# Reading a Designed Interface: Mutations Against ATP Synthase Subunit Delta

Target, ATP synthase subunit delta from Chloroflexota: MDGWRTAAQACRGVPRRAEQEGELVDRPLGAARRYASALLSAVSDATAAASLSSELDRLAAVVSTPGARLLLDDPRATVPSRVAALTSAAGGTITPRVTALLTMLARRRHLIDVPAIADAVREALDLRNGITAARVSSALDLGEGERTSIEAHAQTIAGGAVRVAYTVDESLIGGVTLRVGDRLVDGSVKGRLARMREQILSAAG

Starting binder, the first baseline: GFDFDEEYDESEEDLKEMYRTAREMILELLEEAGETEDPEVLEEIREMLEFLLILFKNVTKALIKKAEANQ

Backbone model:
Amino acid sequence: MDGWRTAAQACRGVPRRAEQEGELVDRPLGAARRYASALLSAVSDATAAASLSSELDRLAAVVSTPGARLLLDDPRATVPSRVAALTSAAGGTITPRVTALLTMLARRRHLIDVPAIADAVREALDLRNGITAARVSSALDLGEGERTSIEAHAQTIAGGAVRVAYTVDESLIGGVTLRVGDRLVDGSVKGRLARMREQILSAAG
Amino acid sequence: GFDFDEEYDESEEDLKEMYRTAREMILELLEEAGETEDPEVLEEIREMLEFLLILFKNVTKALIKKAEANQ
Repeated sequence: MDGWRTAAQACRGVPRRAEQEGELVDRPLGAARRYASALLSAVSDATAAASLSSELDRLAAVVSTPGARLLLDDPRATVPSRVAALTSAAGGTITPRVTALLTMLARRRHLIDVPAIADAVREALDLRNGITAARVSSALDLGEGERTSIEAHAQTIAGGAVRVAYTVDESLIGGVTLRVGDRLVDGSVKGRLARMREQILSAAG
Repeated sequence: GFDFDEEYDESEEDLKEMYRTAREMILELLEEAGETEDPEVLEEIREMLEFLLILFKNVTKALIKKAEANQ
């Protein structure tokens, strides 16, 4: 039962895109991943971790809203008032530990980093829970039946549970693209033409 | 204003583990601070330590409260 250490280790061991460990990179120890590790060290179970992640997601949604920049960059607002405006806009319960984080970020004018911290926490929790991240892009909004089919397919590819994010991308000429972890399944006409070209080039070579 | 005090309702055993983990993270950051002279990295470590010390203080308060309740 080493939950604090296990959660912190999971956060540290989850690169945004897996790079080979043999090729050492200057790991961007961005403040986002360190803050996520510290926050997760202070939760004792999955319920507390999910609550923390939900709290951060609500704040991230506010920060990502175009109007939020006025709150984040207002030179006449004090740090406490900017934090209060953000927490009020996010709604729900914001715990003192997250308020302390926001206060520290605001002093450095780094409230724009809140979405990255929320993402780092979610990535660590998904990894610990065996949930694979999946992204679906489609030319048009997908109906419920189509989403259900795609999610089942994504679960088969992942060999387990997935968290699916849906995006509309009008540059796709029909069909959908599905990314599961580092695997890409591209059903768009644009993607099919690109794949055909690559197959022709590989056969010739 | 903002109040960084937070009551933790975890079991004594969980709090002890949280205490040990936070202590280890603080010690790791102090070691990293000794390995660099980059002012930006040092400032990031200082801010992270400040945040961890808030969490550590709250865990310590909760442990003291548990010890007093067990008398």

Every structure and every change in binding described here is computed; none has been measured at the bench.

## The leading loop and the two helices

The first mutant carries proline in place of Glu10, in the binder's loop before helix 1. The baseline's modelled placement is too uncertain to give Glu10 a target partner. The mutation is predicted to be deleterious, so the baseline stands. Pro10 has no dependable contact either; a plausible reason is that proline stiffens the loop while removing a negative charge.

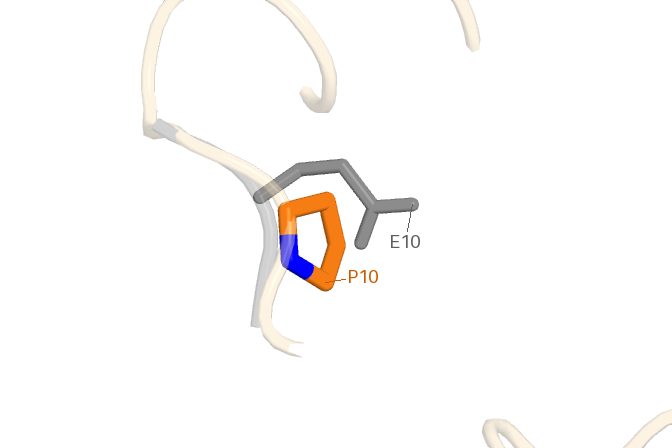
Proline in place of Glu10, with the old side chain gray, the new one orange and any target residues blue; none is close enough to be drawn. In every panel, a dashed line is a polar contact in that particular model; the text follows the consensus of the predictions, so the two can differ.

The next mutant pairs asparagine in place of Glu17, in helix 1, with leucine in place of Phe51, in helix 2. Neither original residue has a reliably placed partner. The pair ranks worse, and the baseline is kept. The new residues are just as uncertainly placed. Losing the aromatic ring at 51 may contribute, but the pair cannot divide the blame.

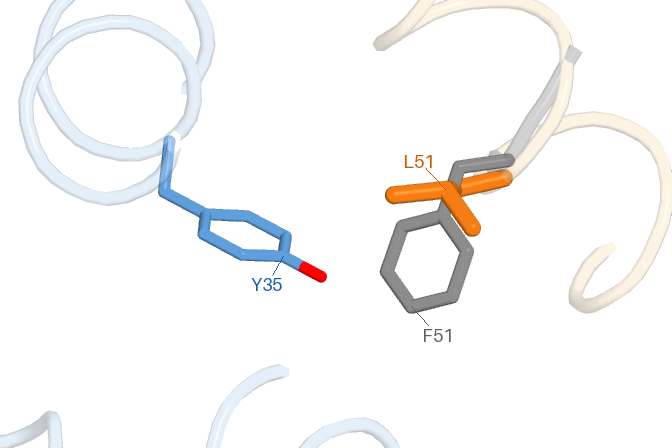
Leucine in place of Phe51, with the target's Tyr35 drawn.

Now isoleucine replaces Asp14 in helix 1 and proline replaces Val59 in helix 2. Again the model assigns no trustworthy contacts to the old residues. The modelled interface deteriorates, and the baseline does not change. No contacts emerge to explain it, though proline within a helix commonly disturbs it, which is a likely part of the cost.

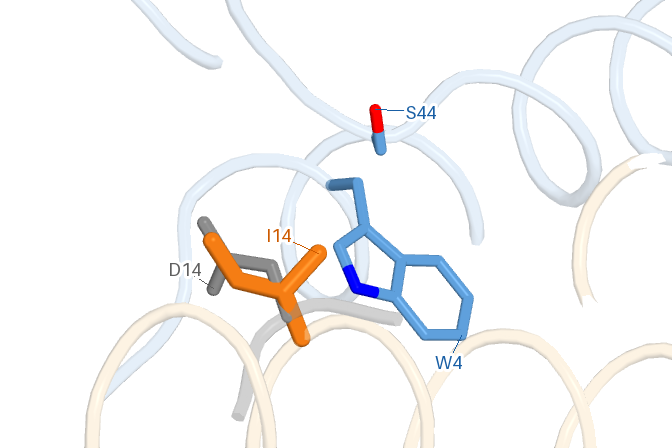
Isoleucine in place of Asp14, with the target's Trp4 and Ser44 drawn.

Two helix 2 mutations come next: tryptophan in place of Met48 and methionine in place of Phe51. What the originals touch remains unresolved. Together they are predicted to weaken binding, and the mutant is set aside. One side chain grows while the other loses its ring, so a poorer fit is possible, but the model shows no clear contacts to confirm it.

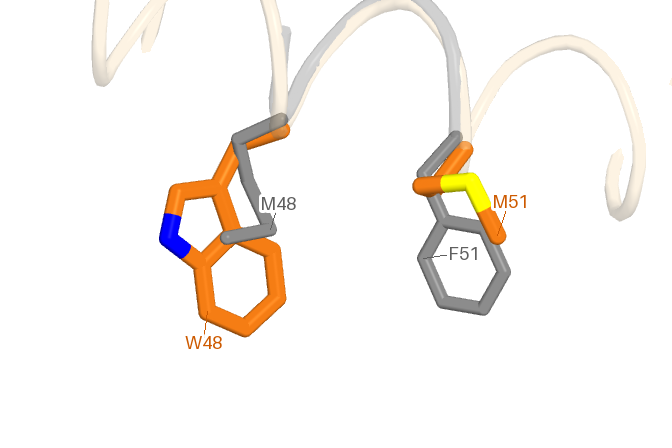
Tryptophan in place of Met48 and methionine in place of Phe51; no target residue is close enough to be drawn.

Lysine in place of Glu17, in helix 1, is then combined with aspartate in place of Glu44, in helix 2. The baseline offers no firm contacts for either glutamate. This mutant ranks worse and is not carried forward. Reversing the charge at 17 is the larger chemical change, since aspartate keeps the acid at 44, but neither mutation is isolated.

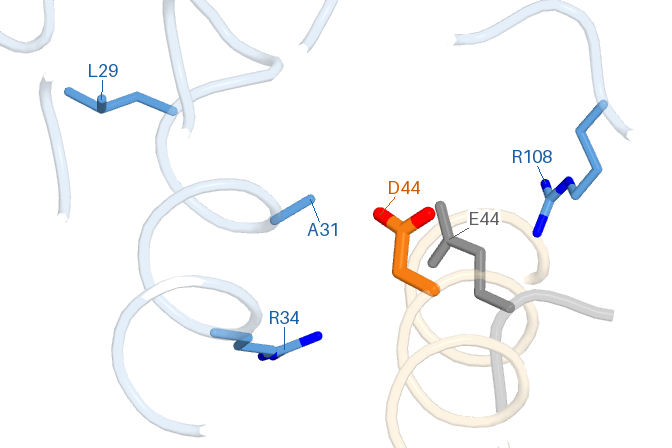
Aspartate in place of Glu44, with the target's Leu29, Ala31, Arg34 and Arg108 drawn.

In helix 2, tyrosine replaces Glu44 and tryptophan replaces Leu55. Both old side chains lack a dependable target partner. The double mutation is predicted to be deleterious, leaving the baseline in place. Two bulky aromatics enter and one negative charge leaves; either could matter, and the uncertain placement does not say which.

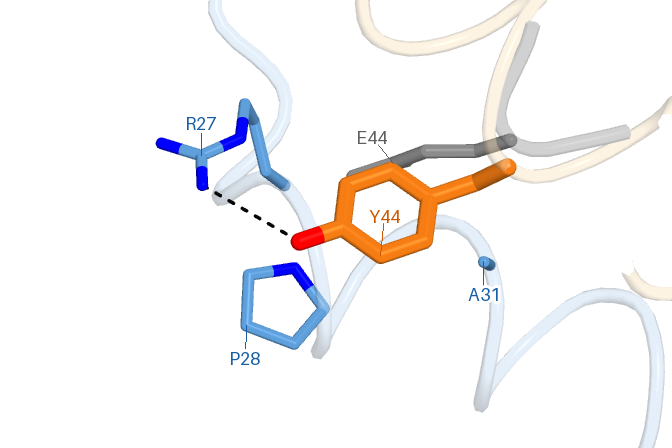
Tyrosine in place of Glu44, with the target's Arg27, Pro28 and Ala31 drawn.

## Helix 1 and the loop before it

Here glutamine takes the place of Met18, and tryptophan that of Glu32, both in helix 1. The originals' contacts are still undefined. The modelled interface deteriorates, so the mutant is dropped. Position 18 becomes polar and position 32 loses its charge, but the model does not show which change hurts.

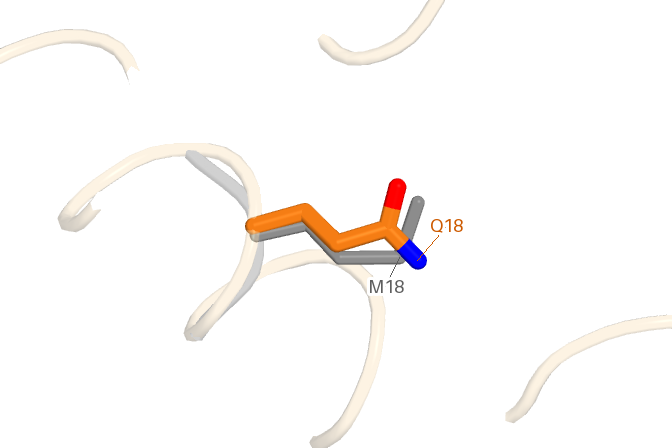
Glutamine in place of Met18; no target residue is close enough to be drawn.

A single mutation follows in the loop: arginine in place of Glu6. Glu6 has no reliably modelled partner. The mutant is predicted to weaken binding, and the baseline stays. Arg6 gains no firm contact. Charge reversal is the likely cause, because this arginine-rich target would tend to repel a positive side chain.

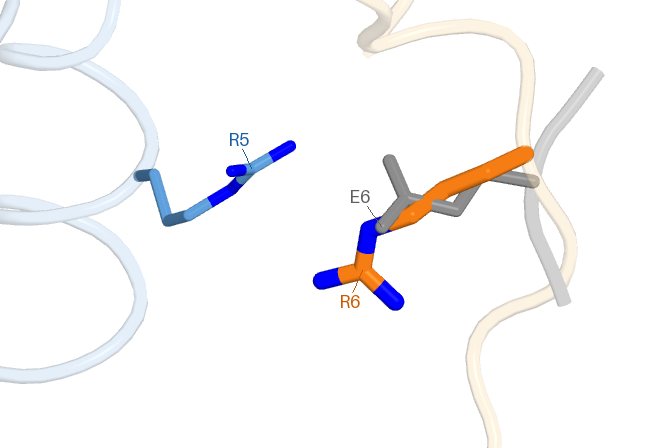
Arginine in place of Glu6, with the target's Arg5 drawn.

Asparagine then replaces Glu24 in helix 1, where the glutamate has no defined contact. The mutation is predicted to be neutral, and the baseline is retained. Asn24 is no better placed, which fits a position that contributes little, though a pose this uncertain is weak evidence.

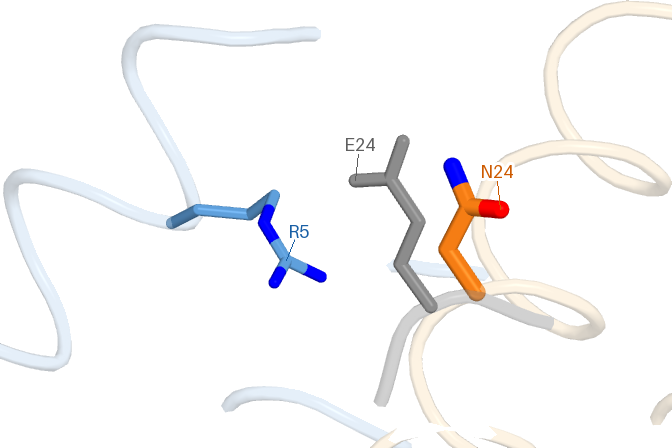
Asparagine in place of Glu24, with the target's Arg5 drawn.

## Helix 2 and its partner

Arginine in place of Ile54 puts a long, charged side chain into helix 2. Ile54 has no dependable contact in the baseline. The prediction is essentially unchanged, and the mutation is not adopted. Arg54 finds no lasting target contact, and nothing in the model explains why so large a chemical change costs so little.

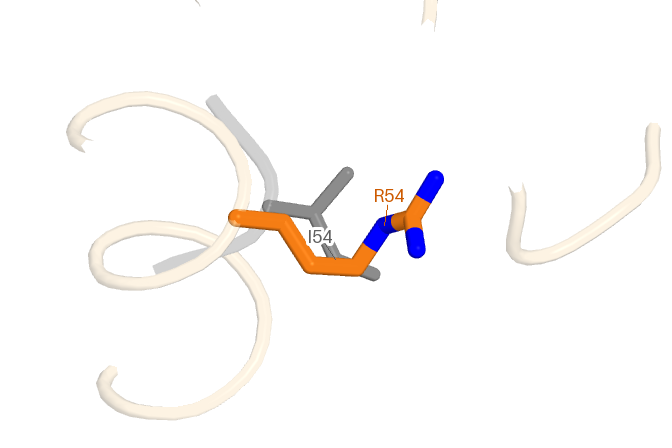
Arginine in place of Ile54; no target residue is close enough to be drawn.

The following mutant places glutamine for Met25 in helix 1 and leucine for Met48 in helix 2. Neither methionine has a resolved partner. The pair is predicted to strengthen binding and becomes the new baseline. Gln25 now lies against the target's Ser37, while Leu48 nestles against Arg34, Tyr35 and Met104. A polar partner for serine and a compact nonpolar one for Tyr35 and Met104 may both help, but the gain belongs to the pair.

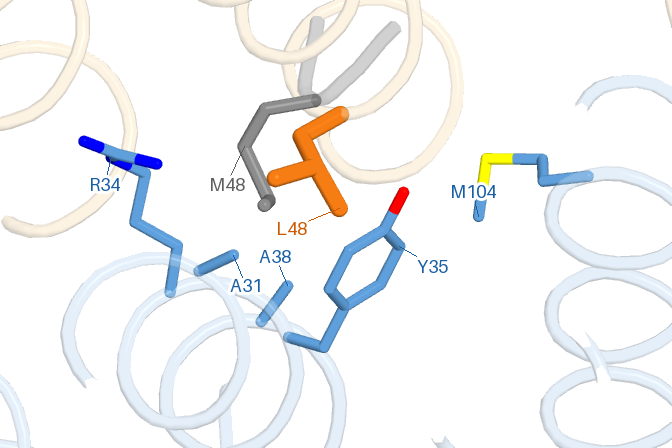
Leucine in place of Met48, with the target's Ala31, Arg34, Tyr35, Ala38 and Met104 drawn.

## Helix 1 beside Ser41 and Ala42

Lysine now replaces both Thr21 and Glu24 in helix 1. Thr21 only grazes the target's Ser41 and Ala42, and Glu24 has no steady partner. The double mutant ranks worse and is discarded. Lys21 does settle against Ser41, but near the target's Arg128, where like charges may repel. Lys24 gains nothing lasting, and the binder's Leu55 loses its contact with Arg97.

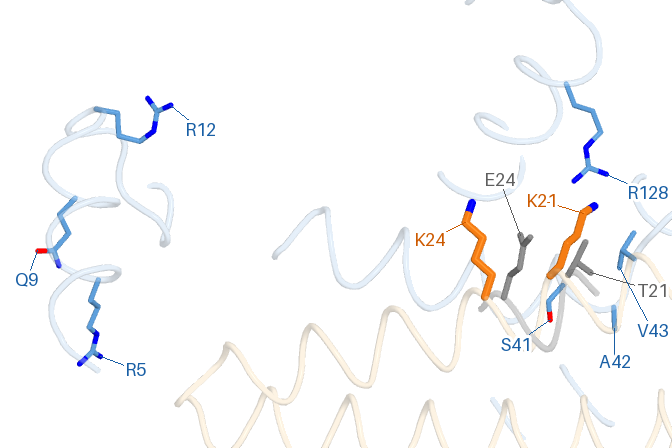
Lysine in place of Thr21 and of Glu24, with target residues including Ser41, Ala42 and Arg128 drawn.

One turn along, leucine replaces Ala22, which lightly brushes Ser41 and Ala42. This single mutation is predicted to be beneficial and is carried forward. Leu22 makes fuller contact with Ser41, and the binder shifts: Phe4 moves from Pro96 and Arg97 to Thr103, while Tyr8 reaches Arg97. The likely reason is size, with leucine filling space that alanine leaves open.

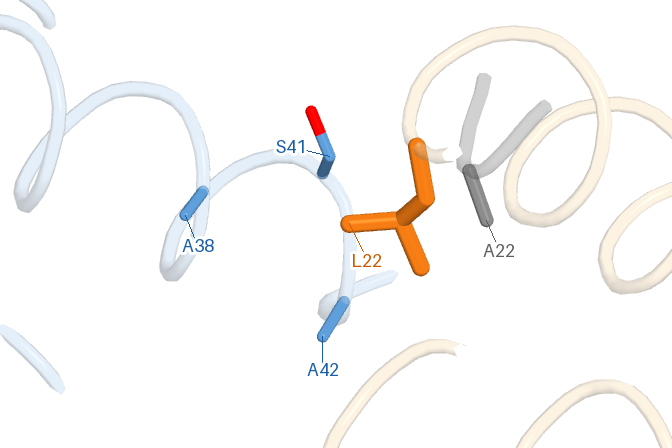
Leucine in place of Ala22, with the target's Ala38, Ser41 and Ala42 drawn.

## Helix 2 beside the arginines

Aspartate replaces Glu44 in helix 2, this time alone. Glu44 rests against the target's Pro28. The modelled interface improves, and the mutant becomes the baseline. Asp44 forms a salt bridge with Arg108, taking over from the binder's Glu43, and Glu47 gains a hydrogen bond to Tyr35. The shorter acid seems to suit this shifted pose better.

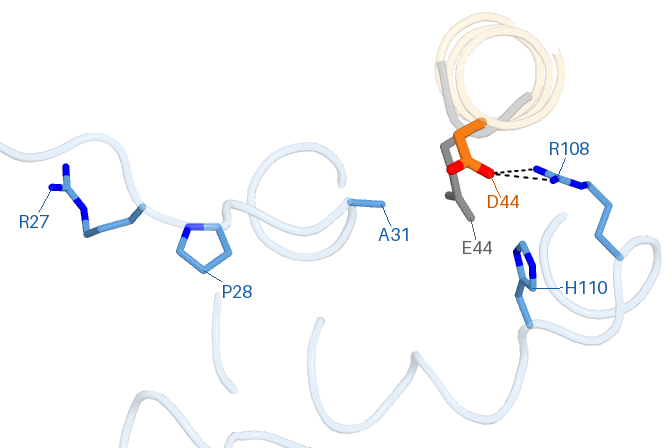
Aspartate in place of Glu44, with the target's Arg27, Pro28, Ala31, Arg108 and His110 drawn.

Two further helix 2 mutations are glutamate for Val41 and methionine for Glu50. Val41 has no steady contact, whereas Glu50 touches Met104 and forms a salt bridge with Arg107. The mutant ranks far worse and is rejected. Neither new residue holds a steady contact, and Glu47 loses its hydrogen bond to His110. The lost salt bridge is one candidate cause and the new charge at 41 another.

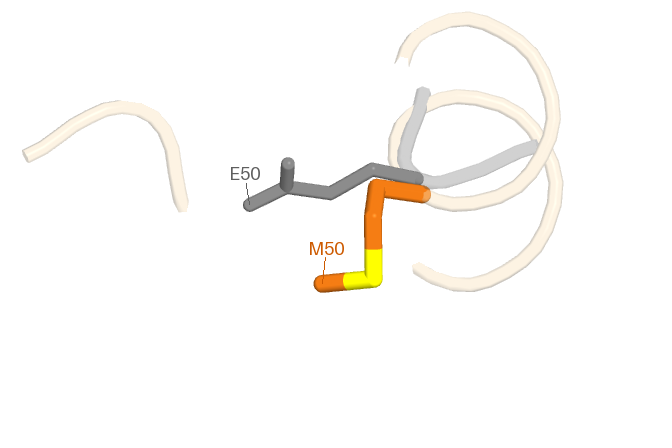
Methionine in place of Glu50; no target residue is close enough to be drawn.

Methionine for Glu50 is then modelled alone, giving up the same contacts with Met104 and Arg107. The mutation is predicted to be neutral, and the baseline stays. Met50 merely skims Met104. The Arg107 salt bridge therefore appears dispensable, and the previous large loss points towards Glu41, or its combination with Met50.

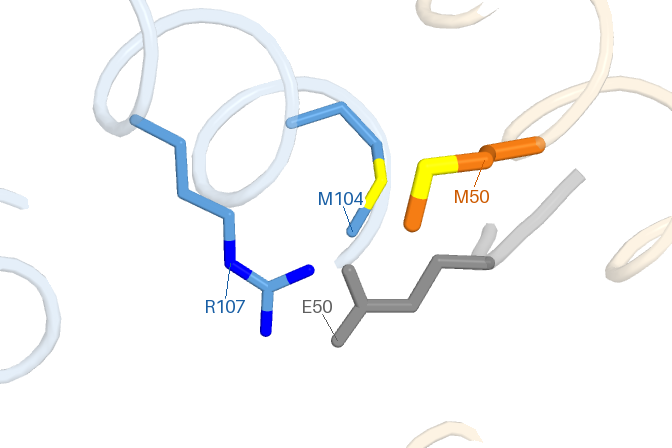
Methionine in place of Glu50, with the target's Met104 and Arg107 drawn.

## Across the interface

Phenylalanine replaces Tyr8 in the loop, and tyrosine replaces Phe51 in helix 2. Tyr8 lies against Arg97; Phe51 touches Tyr35, Ala38, Leu39, Ala100 and Leu101. The pair is predicted to be strongly deleterious and goes no further. Phe8 keeps its Arg97 contact. Tyr51 hydrogen-bonds to the backbone of Arg97 but loses Tyr35, Ala38 and Leu101. Its added polar group may suit this nonpolar site poorly, though the mutations are not separated.

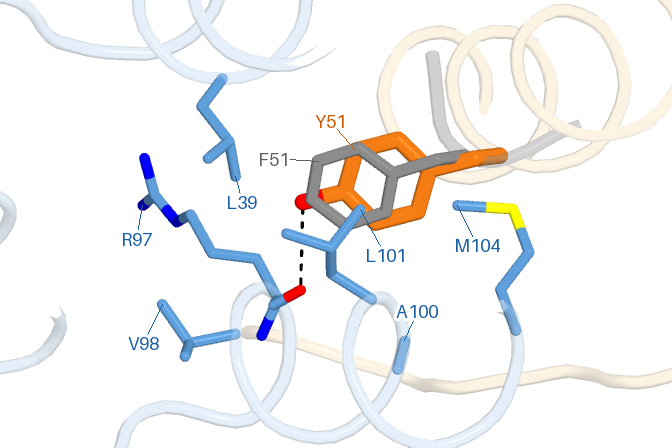
Tyrosine in place of Phe51, with target residues including Leu39, Arg97, Ala100 and Met104 drawn.

The next mutant joins lysine for Thr21, in helix 1, to methionine for Glu50, in helix 2. Thr21 just grazes Ser41; Glu50 has its Met104 contact and Arg107 salt bridge. Together they are predicted to strengthen binding, and the mutant is adopted. Lys21 lies more fully against Ser41, while Met50 again only skims Met104. Since Met50 alone is neutral on this same baseline, Lys21 probably matters, perhaps through its longer reach, alone or in combination.

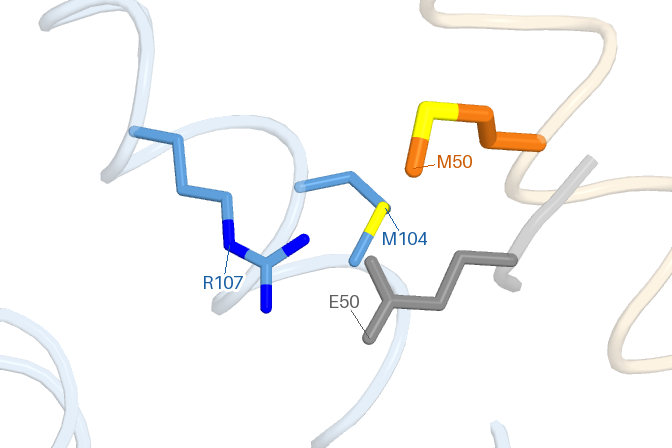
Methionine in place of Glu50, with the target's Met104 and Arg107 drawn.

This last mutant is the best design overall, predicted to rank far better than the starting binder: GFDFDEEYDESEEDLKEMYRKLREQILELLEEAGETEDPEVLEDIRELLMFLLILFKNVTKALIKKAEANQ

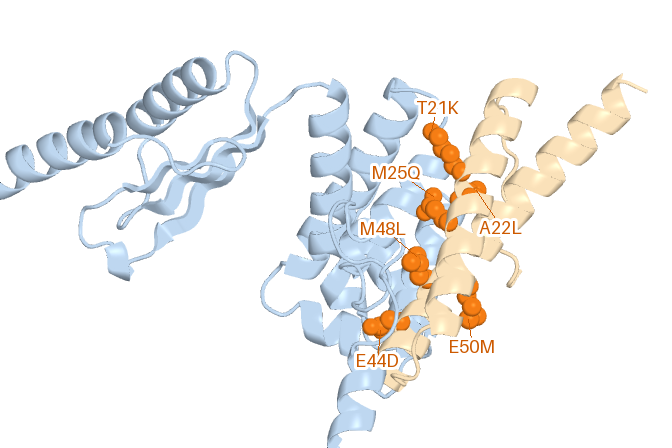
The whole final complex, with the target pale blue, the binder pale orange and the side chains that differ from the start shown as orange spheres.

## What this target wants from a binder

The predictions favor a nonpolar core on helix 2. Phe51 sits at its center, against Tyr35, Ala38, Leu39, Ala100 and Leu101. Leucine, methionine and tyrosine there all appear in losing pairs, so keeping phenylalanine is sensible though not proven. Leu48, Leu52 and Leu55 extend the core over Tyr35, Ala38 and Ala42. Ile54 meets Ala100, yet arginine there was neutral in an early, uncertain pose.

Helix 1 favors side chains that reach the serines. Leucine at 22 has the clearest support, having improved the prediction alone. Gln25 hydrogen-bonds to Ser37 and Ser41, and Lys21 covers Ser41, but both arrived in pairs.

Around the core, the target's arginines favor acids: Glu6 at Arg97, Glu32 at Arg34, and Asp44 and Glu47 at Arg108. Arginine at 6 is best avoided. Not every salt bridge counts equally, since losing the one at 50 is neutral. Proline at 10 is also disfavored, and a charge at 41 looks risky, though it was tried only alongside Met50.